Biochemist: The target is the ribonuclease VapC, and the binder is a 64-residue helical minibinder.

Target: MSYLLDTNVVSELRKPEHRADPGVRAWIASRAPSDLHLSVLTIMEIEIGIGRLGRRDSLQAARLRAWLNDVVLTVFAGRILPLDLAVARRAAQLHVPDPRPERDAMIAATASVHGLTVVTRNVKDFDPLHVAIIDPWTTHERR

Starting binder: EKLTEEEAKELRQEIKMIVFLFYEKISNSPEHSKLRKEVKELIDNKDSAEELRELLKKFKKYIE

The two are predicted to dock like this:
């Protein structure tokens, strides 16, 4: 079983332990690393966040950039999926008959093309896109 | 004792995944400067087989 992690899942793992949902970390830790994928869109969203933070807190932005370059890009090397022609064509189909937020359609299309399950907090946003979804925040009992 | 290149690659991936999952906790450790150096060597693929086994044991403490 292979998975596509939405940006909110990756961001959760960067939080201090006392603020992060322990079920999300436990869920990911129980998977083989080779089963976990990212979209290049997630990389773009993280880069945008680093750039915005850099305007207010350059030291913390540098720490996030180090995390991205040294940890995220290294761990997921070979498993960061592009927004290529196949994905773009599949995403276009998801906009008909009803337009969808572009990022959600691109994530869902990436998952569809590669036979992946979308792992996200935003289940409602993906329900109408007809892809397999797992919400790691709600698959474990609340403490 | 000696790891094949493939075994070392797999072990590095396992340790990097632990670092990914627990980066905030590792970065705030009392041994922060030492752990940061060990993480850098891991990322640069400069670890020996003995160091990789020791790193795995060390970083597994953060899995709970």
């Amino acid at each position: 079983m292979s998975y596509l992690l939405d940006t909110n899942v990756v961001s959760e793992l960067r939080k201090p332990e006392h603020r992060a949902d322990p079920g999300v970390r436990a869920w990911i830790a129980s998977r083989a690393p080779s089963d976990l994928h990212l979209s290049v869109l997630t990389i773009m969203e993280i880069e945008i966040g680093i750039g915005r933070l850099g305007r207010r807190d350059s030291l913390q932005a540098a720490r996030l950039r180090a995390w991205l370059n040294d940890v995220v890009l290294t761990v997921f090397a070979g498993r960061i999926l592009p927004l290529d022609l196949a994905v773009a064509r599949r995403a276009a189909q998801l906009h008909v008959p009803d337009p969808r937020p572009e990022r959600d359609a691109m994530i869902a299309a990436t998952a569809s093309v590669h036979g992946l399950t979308v792992v996200t907090r935003n289940v409602k946003d993906f329900d109408p896109l007809h892809v397999a979804i797992i919400d790691p925040w709600t698959t474990h009992e609340r403490r | 004792e000696k790891l094949t290149e493939e075994e070392a690659k797999e072990l590095r991936q396992e340790i990097k995944m632990i670092v990914f999952l627990f980066y905030e906790k590792i970065s705030n450790s009392p041994e922060h400067s030492k752990l940061r150096k060990e993480v850098k060597e891991l990322i640069d693929n400069k670890d020996s087989a003995e160091e990789l086994r020791e790193l795995l044991k060390k970083f597994k403490k953060y899995i709970e």

Where do they meet?

Structural biologist: On a largely helical surface of the target, where nonpolar L13, I28, V71, V75 and F76 lie alongside charged E17, R25 and D70. The binder mainly uses its first helix. All structures and binding effects here are computed, not measured.

Biochemist: Binder M17, in that helix, rests against target P33 and L36. Would M17R be expected to raise or lower binding?

Structural biologist: Raise it, most likely, so it becomes the running best. Arginine lies against target A29 and P33 and hydrogen-bonds to the backbone of A29 and R31, probably satisfying carbonyls that methionine cannot. The binder also shifts: its Q13 reaches the target's S34 backbone, while F20 and L21 give up some packing.

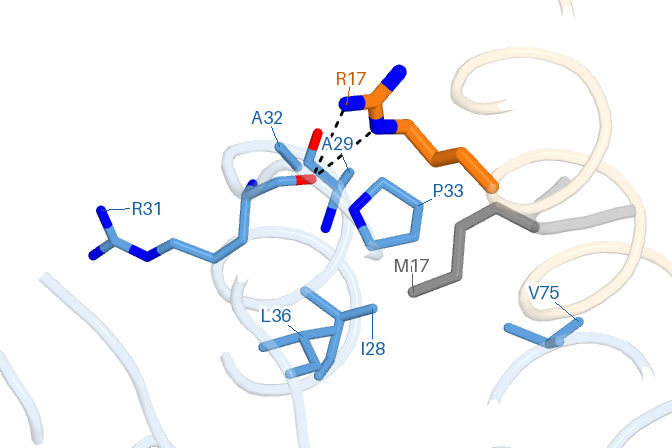
M17R near target A29, R31 and P33, with the old side chain gray, the new one orange and target residues blue. The close-ups each come from a single predicted structure, whose polar contacts are dashed; a bond that most other predictions lack is treated as absent in the text.

Biochemist: Next, R17Q replaces that arginine, and Y23S removes a ring lying on target W67 and V71. Is this variant predicted to bind more tightly than the running best?

Structural biologist: No, about as tightly, so neither mutation stays. Glutamine preserves the backbone hydrogen bonds, and serine bonds to target W67 and the L13 backbone, perhaps offsetting the missing ring.

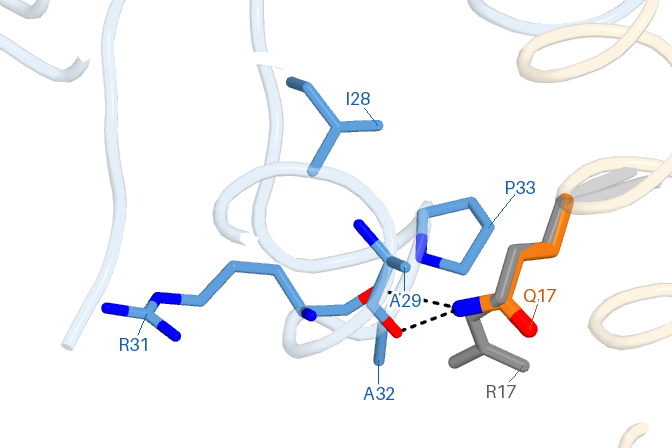
R17Q beside target A29, R31 and P33.

Biochemist: Binder T4 has no lasting target contact, and E24 only grazes target P16. Does T4D with E24D impair predicted binding?

Structural biologist: No, it improves binding, and both are kept. Binder D4 still makes no steady contact, while D24 settles against target P16. The shorter acid may fit better there, though the mutations aren't separated.

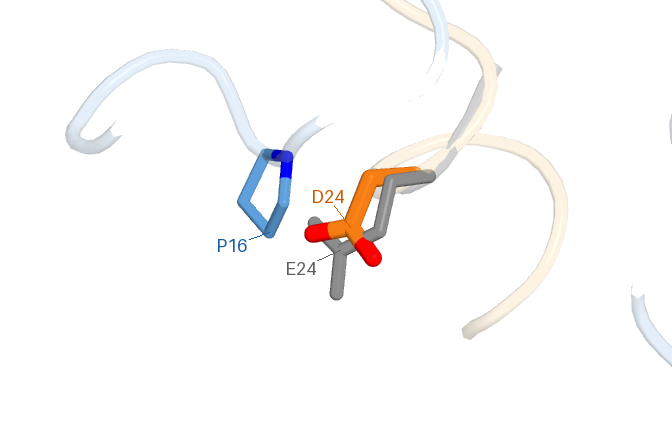
E24D beside target P16.

Biochemist: Binder Q13 touches target P33 and S34 and hydrogen-bonds to the S34 backbone. Binder K16 touches target P33 and V75, near the like charge of R79. Is Q13L with K16L predicted to be stronger or weaker than the running best?

Structural biologist: Weaker, so it is dropped. The leucine at 13 retains only target P33, and the one at 16 only V75. Losing the hydrogen bond may contribute, but binder V19 and F20 also lose some packing.

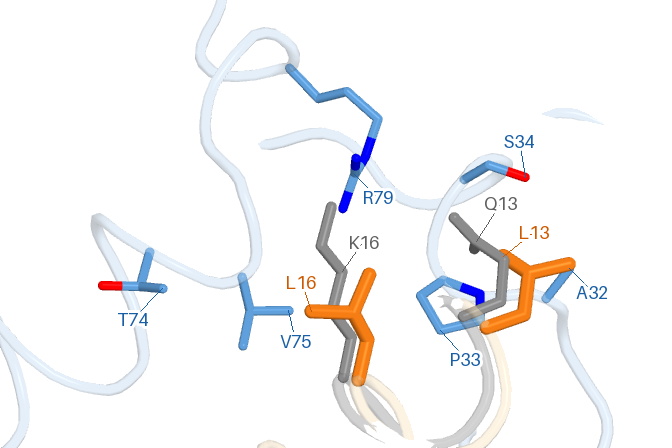
Q13L and K16L near target P33, S34, V75 and R79.

Biochemist: Now K16L comes with F20L, where the binder's ring contacts target L5, L13, I28, V71, V75 and F76. Is the prediction gain, loss or neutral?

Structural biologist: Gain, and both carry forward. Binder L16 touches target P33 and V75 without putting a positive charge near R79. Binder L20 sits on target L13, I28 and F76, and Q13 adds a hydrogen bond to target S34. Charge relief or an easier fit could explain it. Since K16L was also in the previous variant, that loss now points toward Q13L.

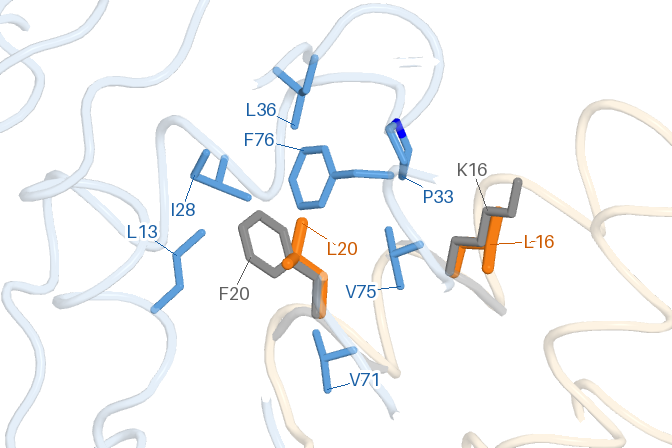
F20L and K16L among target L13, I28, P33, V75 and F76.

Biochemist: Q13R changes the glutamine bonded to target S34, and L35M changes a second-helix residue that brushes target D70. Should the pair raise or lower binding?

Structural biologist: Lower it, most likely, and the running best stands. Binder R13 touches target A32 and P33 but loses the hydrogen bonds to S34, and M35 has no steady contact. As with leucine at 13, losing S34 is a plausible cause.

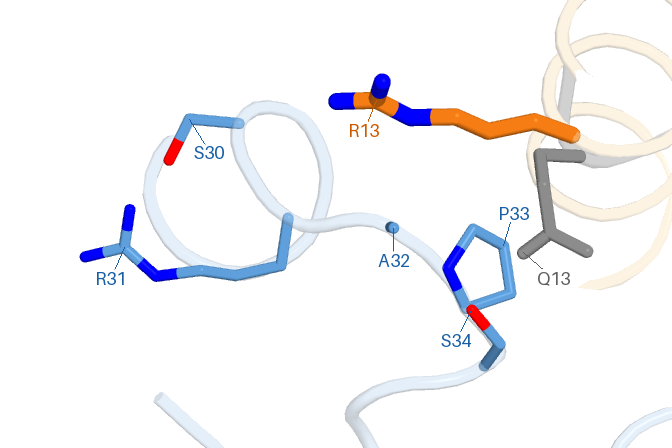
Q13R near target A32, P33 and S34.

Biochemist: Binder L16 lies on target P33 and V75, and R17 bonds to the target backbone. Does L16F with R17K bind more tightly in the model?

Structural biologist: No, about as tightly, so neither is adopted. Phenylalanine additionally reaches target T74, and lysine reproduces arginine's contacts. Position 17 seems to accept other long hydrogen-bond donors.

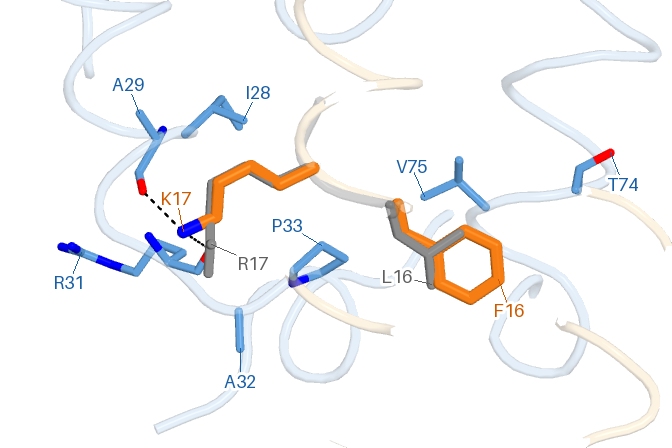
R17K and L16F near target A29, R31, P33, T74 and V75.

Biochemist: R17S shortens that same backbone-binding side chain, and L35K adds a charge where leucine skims target D70. Is binding predicted to suffer?

Structural biologist: Yes, severely, and the variant is discarded. No reliable bound arrangement emerges, so there are no new contacts to read. Serine is probably too short to reach the target backbone, but L35K may share the blame.

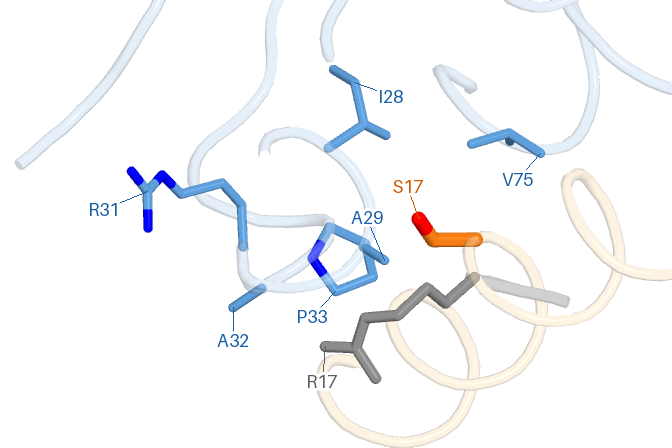
R17S near target A29, R31 and P33.

Biochemist: Binder L21 nestles against target R25, I28 and A29. Binder Y23 now covers target W67, D70 and V71 and hydrogen-bonds to D70. Is L21W with Y23K expected to be stronger or weaker?

Structural biologist: Much weaker, with no dependable docking, so it is set aside. Tryptophan may be too bulky for leucine's space, and lysine lacks tyrosine's flat packing surface. Either could be responsible.

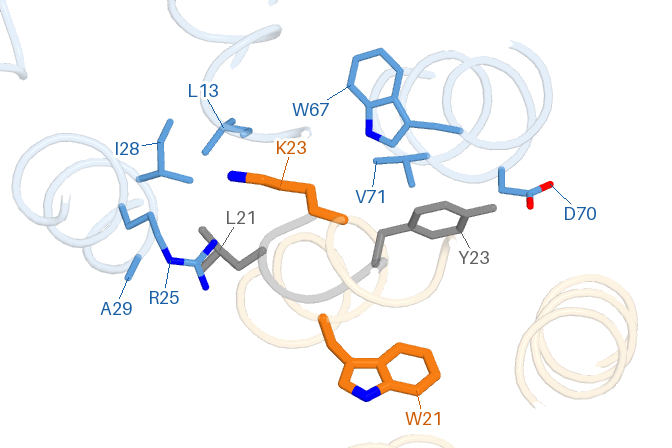
L21W and Y23K laid onto the earlier design's pose, near target R25, I28, W67 and D70.

Biochemist: How would you label R17N with D24L, which alter the binder's link to target A29 and R31 and its contact with target P16?

Structural biologist: A large predicted loss, and neither stays. The binder's placement becomes uncertain. Asparagine may fall short of the backbone that glutamine reaches, or leucine may suit position 24 poorly.

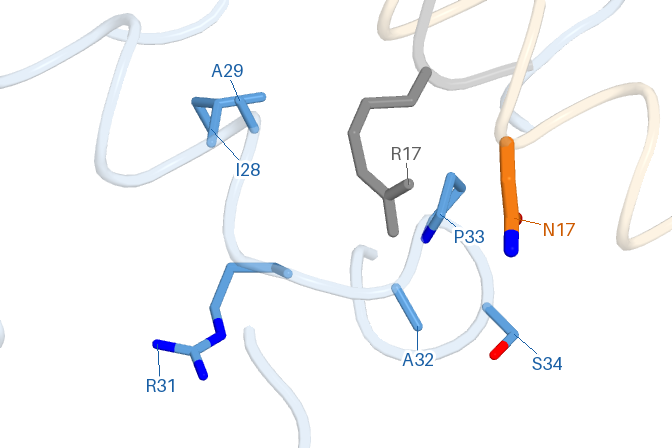
R17N near target A29, R31 and P33.

Biochemist: What about R17E alone, changing just the residue bonded to target A29 and R31? Would binding be expected to rise or fall?

Structural biologist: Fall sharply, most likely, so arginine remains. The model finds no convincing complex. Glutamate is about glutamine's size, but it cannot donate hydrogen bonds and would presumably face backbone carbonyls with a negative charge. That would be worse than the original, neutral methionine.

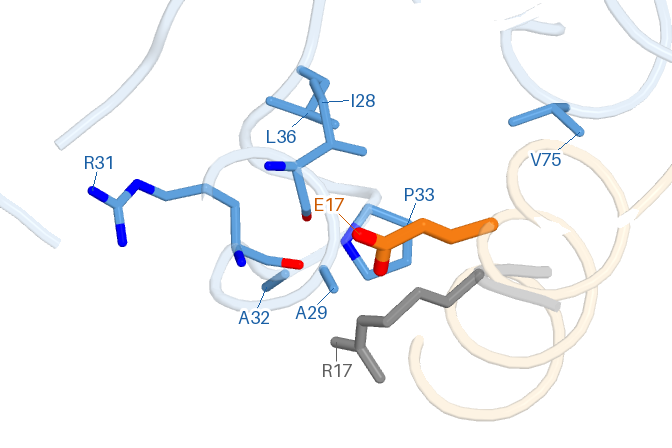
R17E near target A29, R31 and P33.

Biochemist: Binder V19 touches target V75, and F22 lightly brushes target E17 and R25. Is V19I with F22E predicted to bind more tightly?

Structural biologist: No, about the same, and the running best holds. Isoleucine adds contact with target V71. Glutamate forms a salt bridge with target R25 but also sits near the target's negative E17, so attraction and repulsion may cancel.

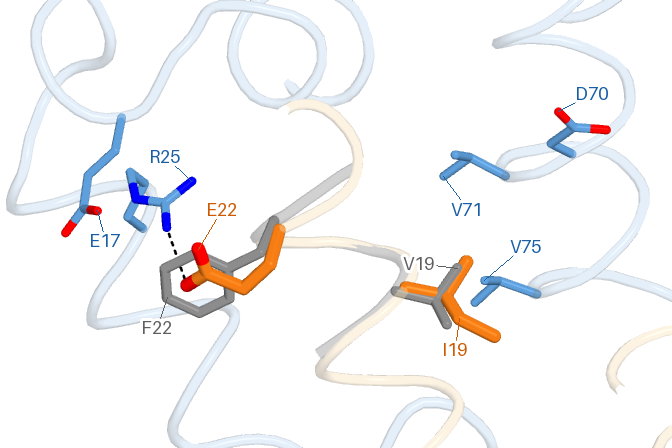
V19I and F22E near target E17, R25, V71 and V75.

Biochemist: Next are L16F, at the contact with target P33 and V75, and D24L, at target P16. Do they impair modelled binding?

Structural biologist: Yes, greatly. There is no trustworthy pose, and both are dropped. L16F was tolerated alongside R17K, whereas both variants with D24L fare badly. That casts suspicion on D24L, although the contacts don't show why.

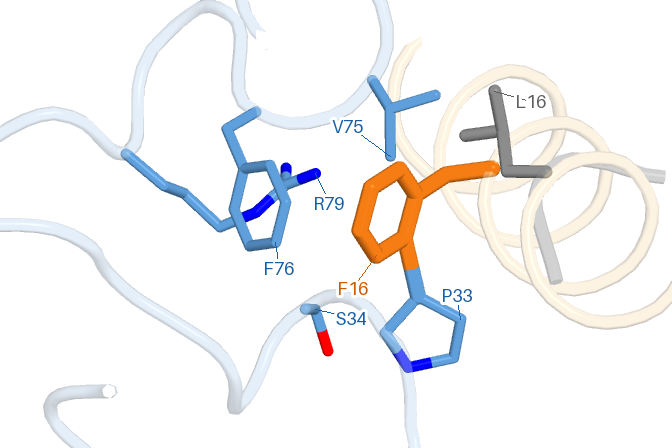
L16F near target P33, V75 and R79.

Biochemist: Binder I43, in the second helix, leans on target T74 and A77. Is I43L predicted to be stronger or weaker?

Structural biologist: Neither, about on par, so isoleucine stays in the running best. Leucine keeps target T74 and loses A77, apparently too modest a change to matter.

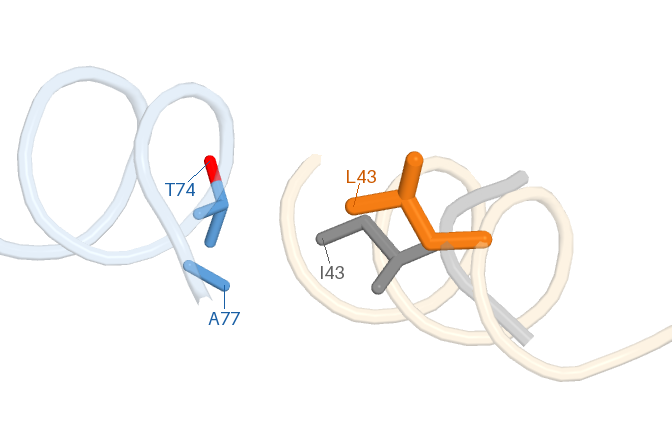
I43L beside target T74 and A77.

Biochemist: Y23K replaces the ring on target W67, D70 and V71, while K25Y replaces the lysine salt-bridged to target E17. Predicted gain, loss or neutral?

Structural biologist: A large loss, with no well-defined complex, so neither is kept. Y23K is now common to two such results, which suggests that lysine suits this patch poorly, even though serine was tolerated. It never appears alone, however, and losing the salt bridge could also matter.

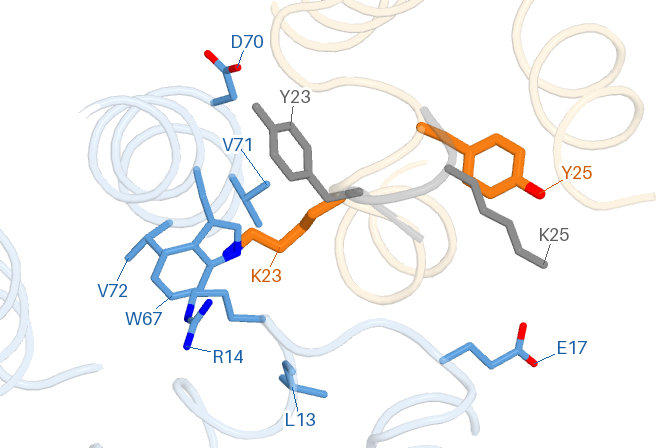
Y23K and K25Y laid onto the earlier design's pose, near target E17, W67, D70 and V71.

Biochemist: Neither binder K9, in the first helix, nor H32, in the second, has a steady target contact. Would K9F with H32Y be expected to raise or lower binding?

Structural biologist: Raise it, most likely, and both join the running best. Phenylalanine rests on target S34, and tyrosine hydrogen-bonds to target D70. These rings appear to extend the interface at opposite edges, though their separate contributions are unknown.

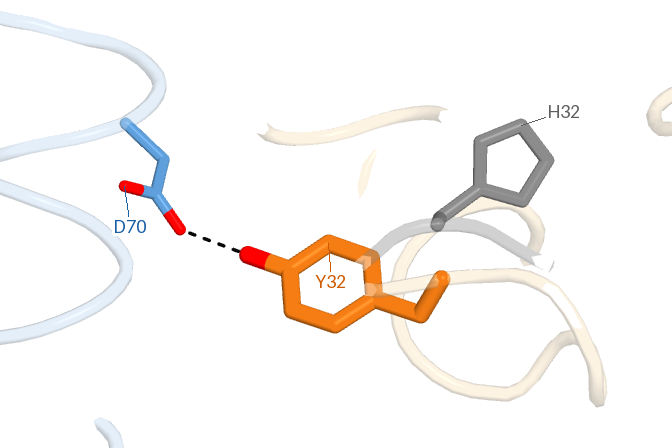
H32Y beside target D70.

Biochemist: Binder Q13 still touches target P33 and hydrogen-bonds to S34. Does Q13N bind more tightly in the prediction?

Structural biologist: No, about as tightly, so glutamine stays. Asparagine retains the hydrogen bonds to target S34 and also touches A32. Together with the leucine and arginine variants, this suggests that the amide matters more than its exact length.

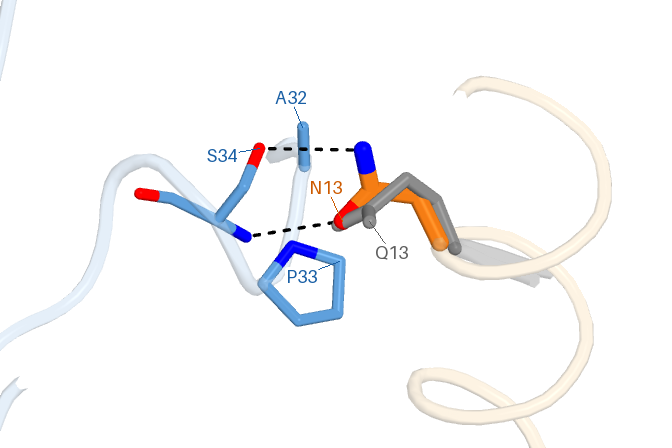
Q13N beside target A32, P33 and S34.

Biochemist: F22Y changes the ring grazing target E17 and R25, and I43L revisits the contact with target T74 and A77. Does the pair impair predicted binding?

Structural biologist: No, it improves binding, and both are kept. Tyrosine still only grazes the same residues, leucine touches both T74 and A77, and binder V19 loses contact with target V71. These contacts don't explain the gain. I43L alone was neutral in an earlier design, so F22Y or the combination may be responsible.

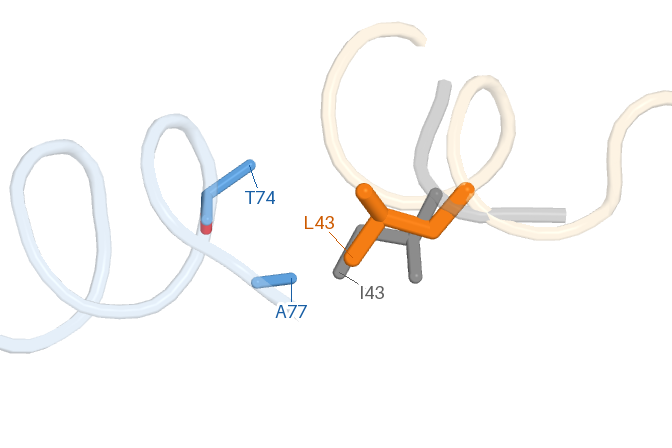
I43L beside target T74 and A77.

Biochemist: Which design comes out best overall?

Structural biologist: That last variant, which is predicted to bind far better than the start and has a confidently modelled interface. It carries T4D, K9F, K16L, M17R, F20L, F22Y, E24D, H32Y and I43L.

Final binder: EKLDEEEAFELRQEILRIVLLYYDKISNSPEYSKLRKEVKELLDNKDSAEELRELLKKFKKYIE

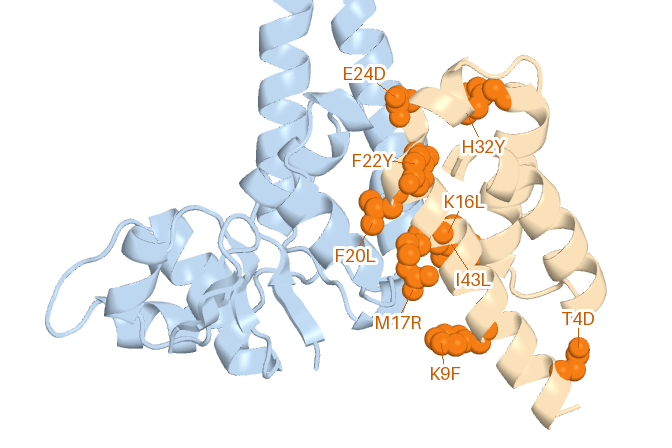
The whole final complex, with the target pale blue, the binder pale orange and side chains that differ from the start as orange spheres.

Biochemist: So what does this target want from a binder?

Structural biologist: The predictions favor a helix with a nonpolar center and polar anchors around it. Binder L16, V19, L20 and L21 cover the target patch formed by L13, I28, P33, V75 and F76. The clearest preference is at binder position 17, for a long donor such as arginine that reaches the target's A29 and R31 backbone. Position 13 favors an amide for target S34, and 23 does well with tyrosine against target W67, D70 and V71.

Around the edges, the best design sets F9 on target S34, D24 on target P16, K25 against target E17 and L43 on target T74 and A77. Binder Y32, R36 and K40 all engage target D70.

The predictions argue most directly against glutamate at binder position 17. With less certainty, because these mutations came in pairs, they also disfavor short side chains at 17, leucine or arginine at 13, tryptophan at 21, lysine at 23, leucine at 24 and tyrosine at 25.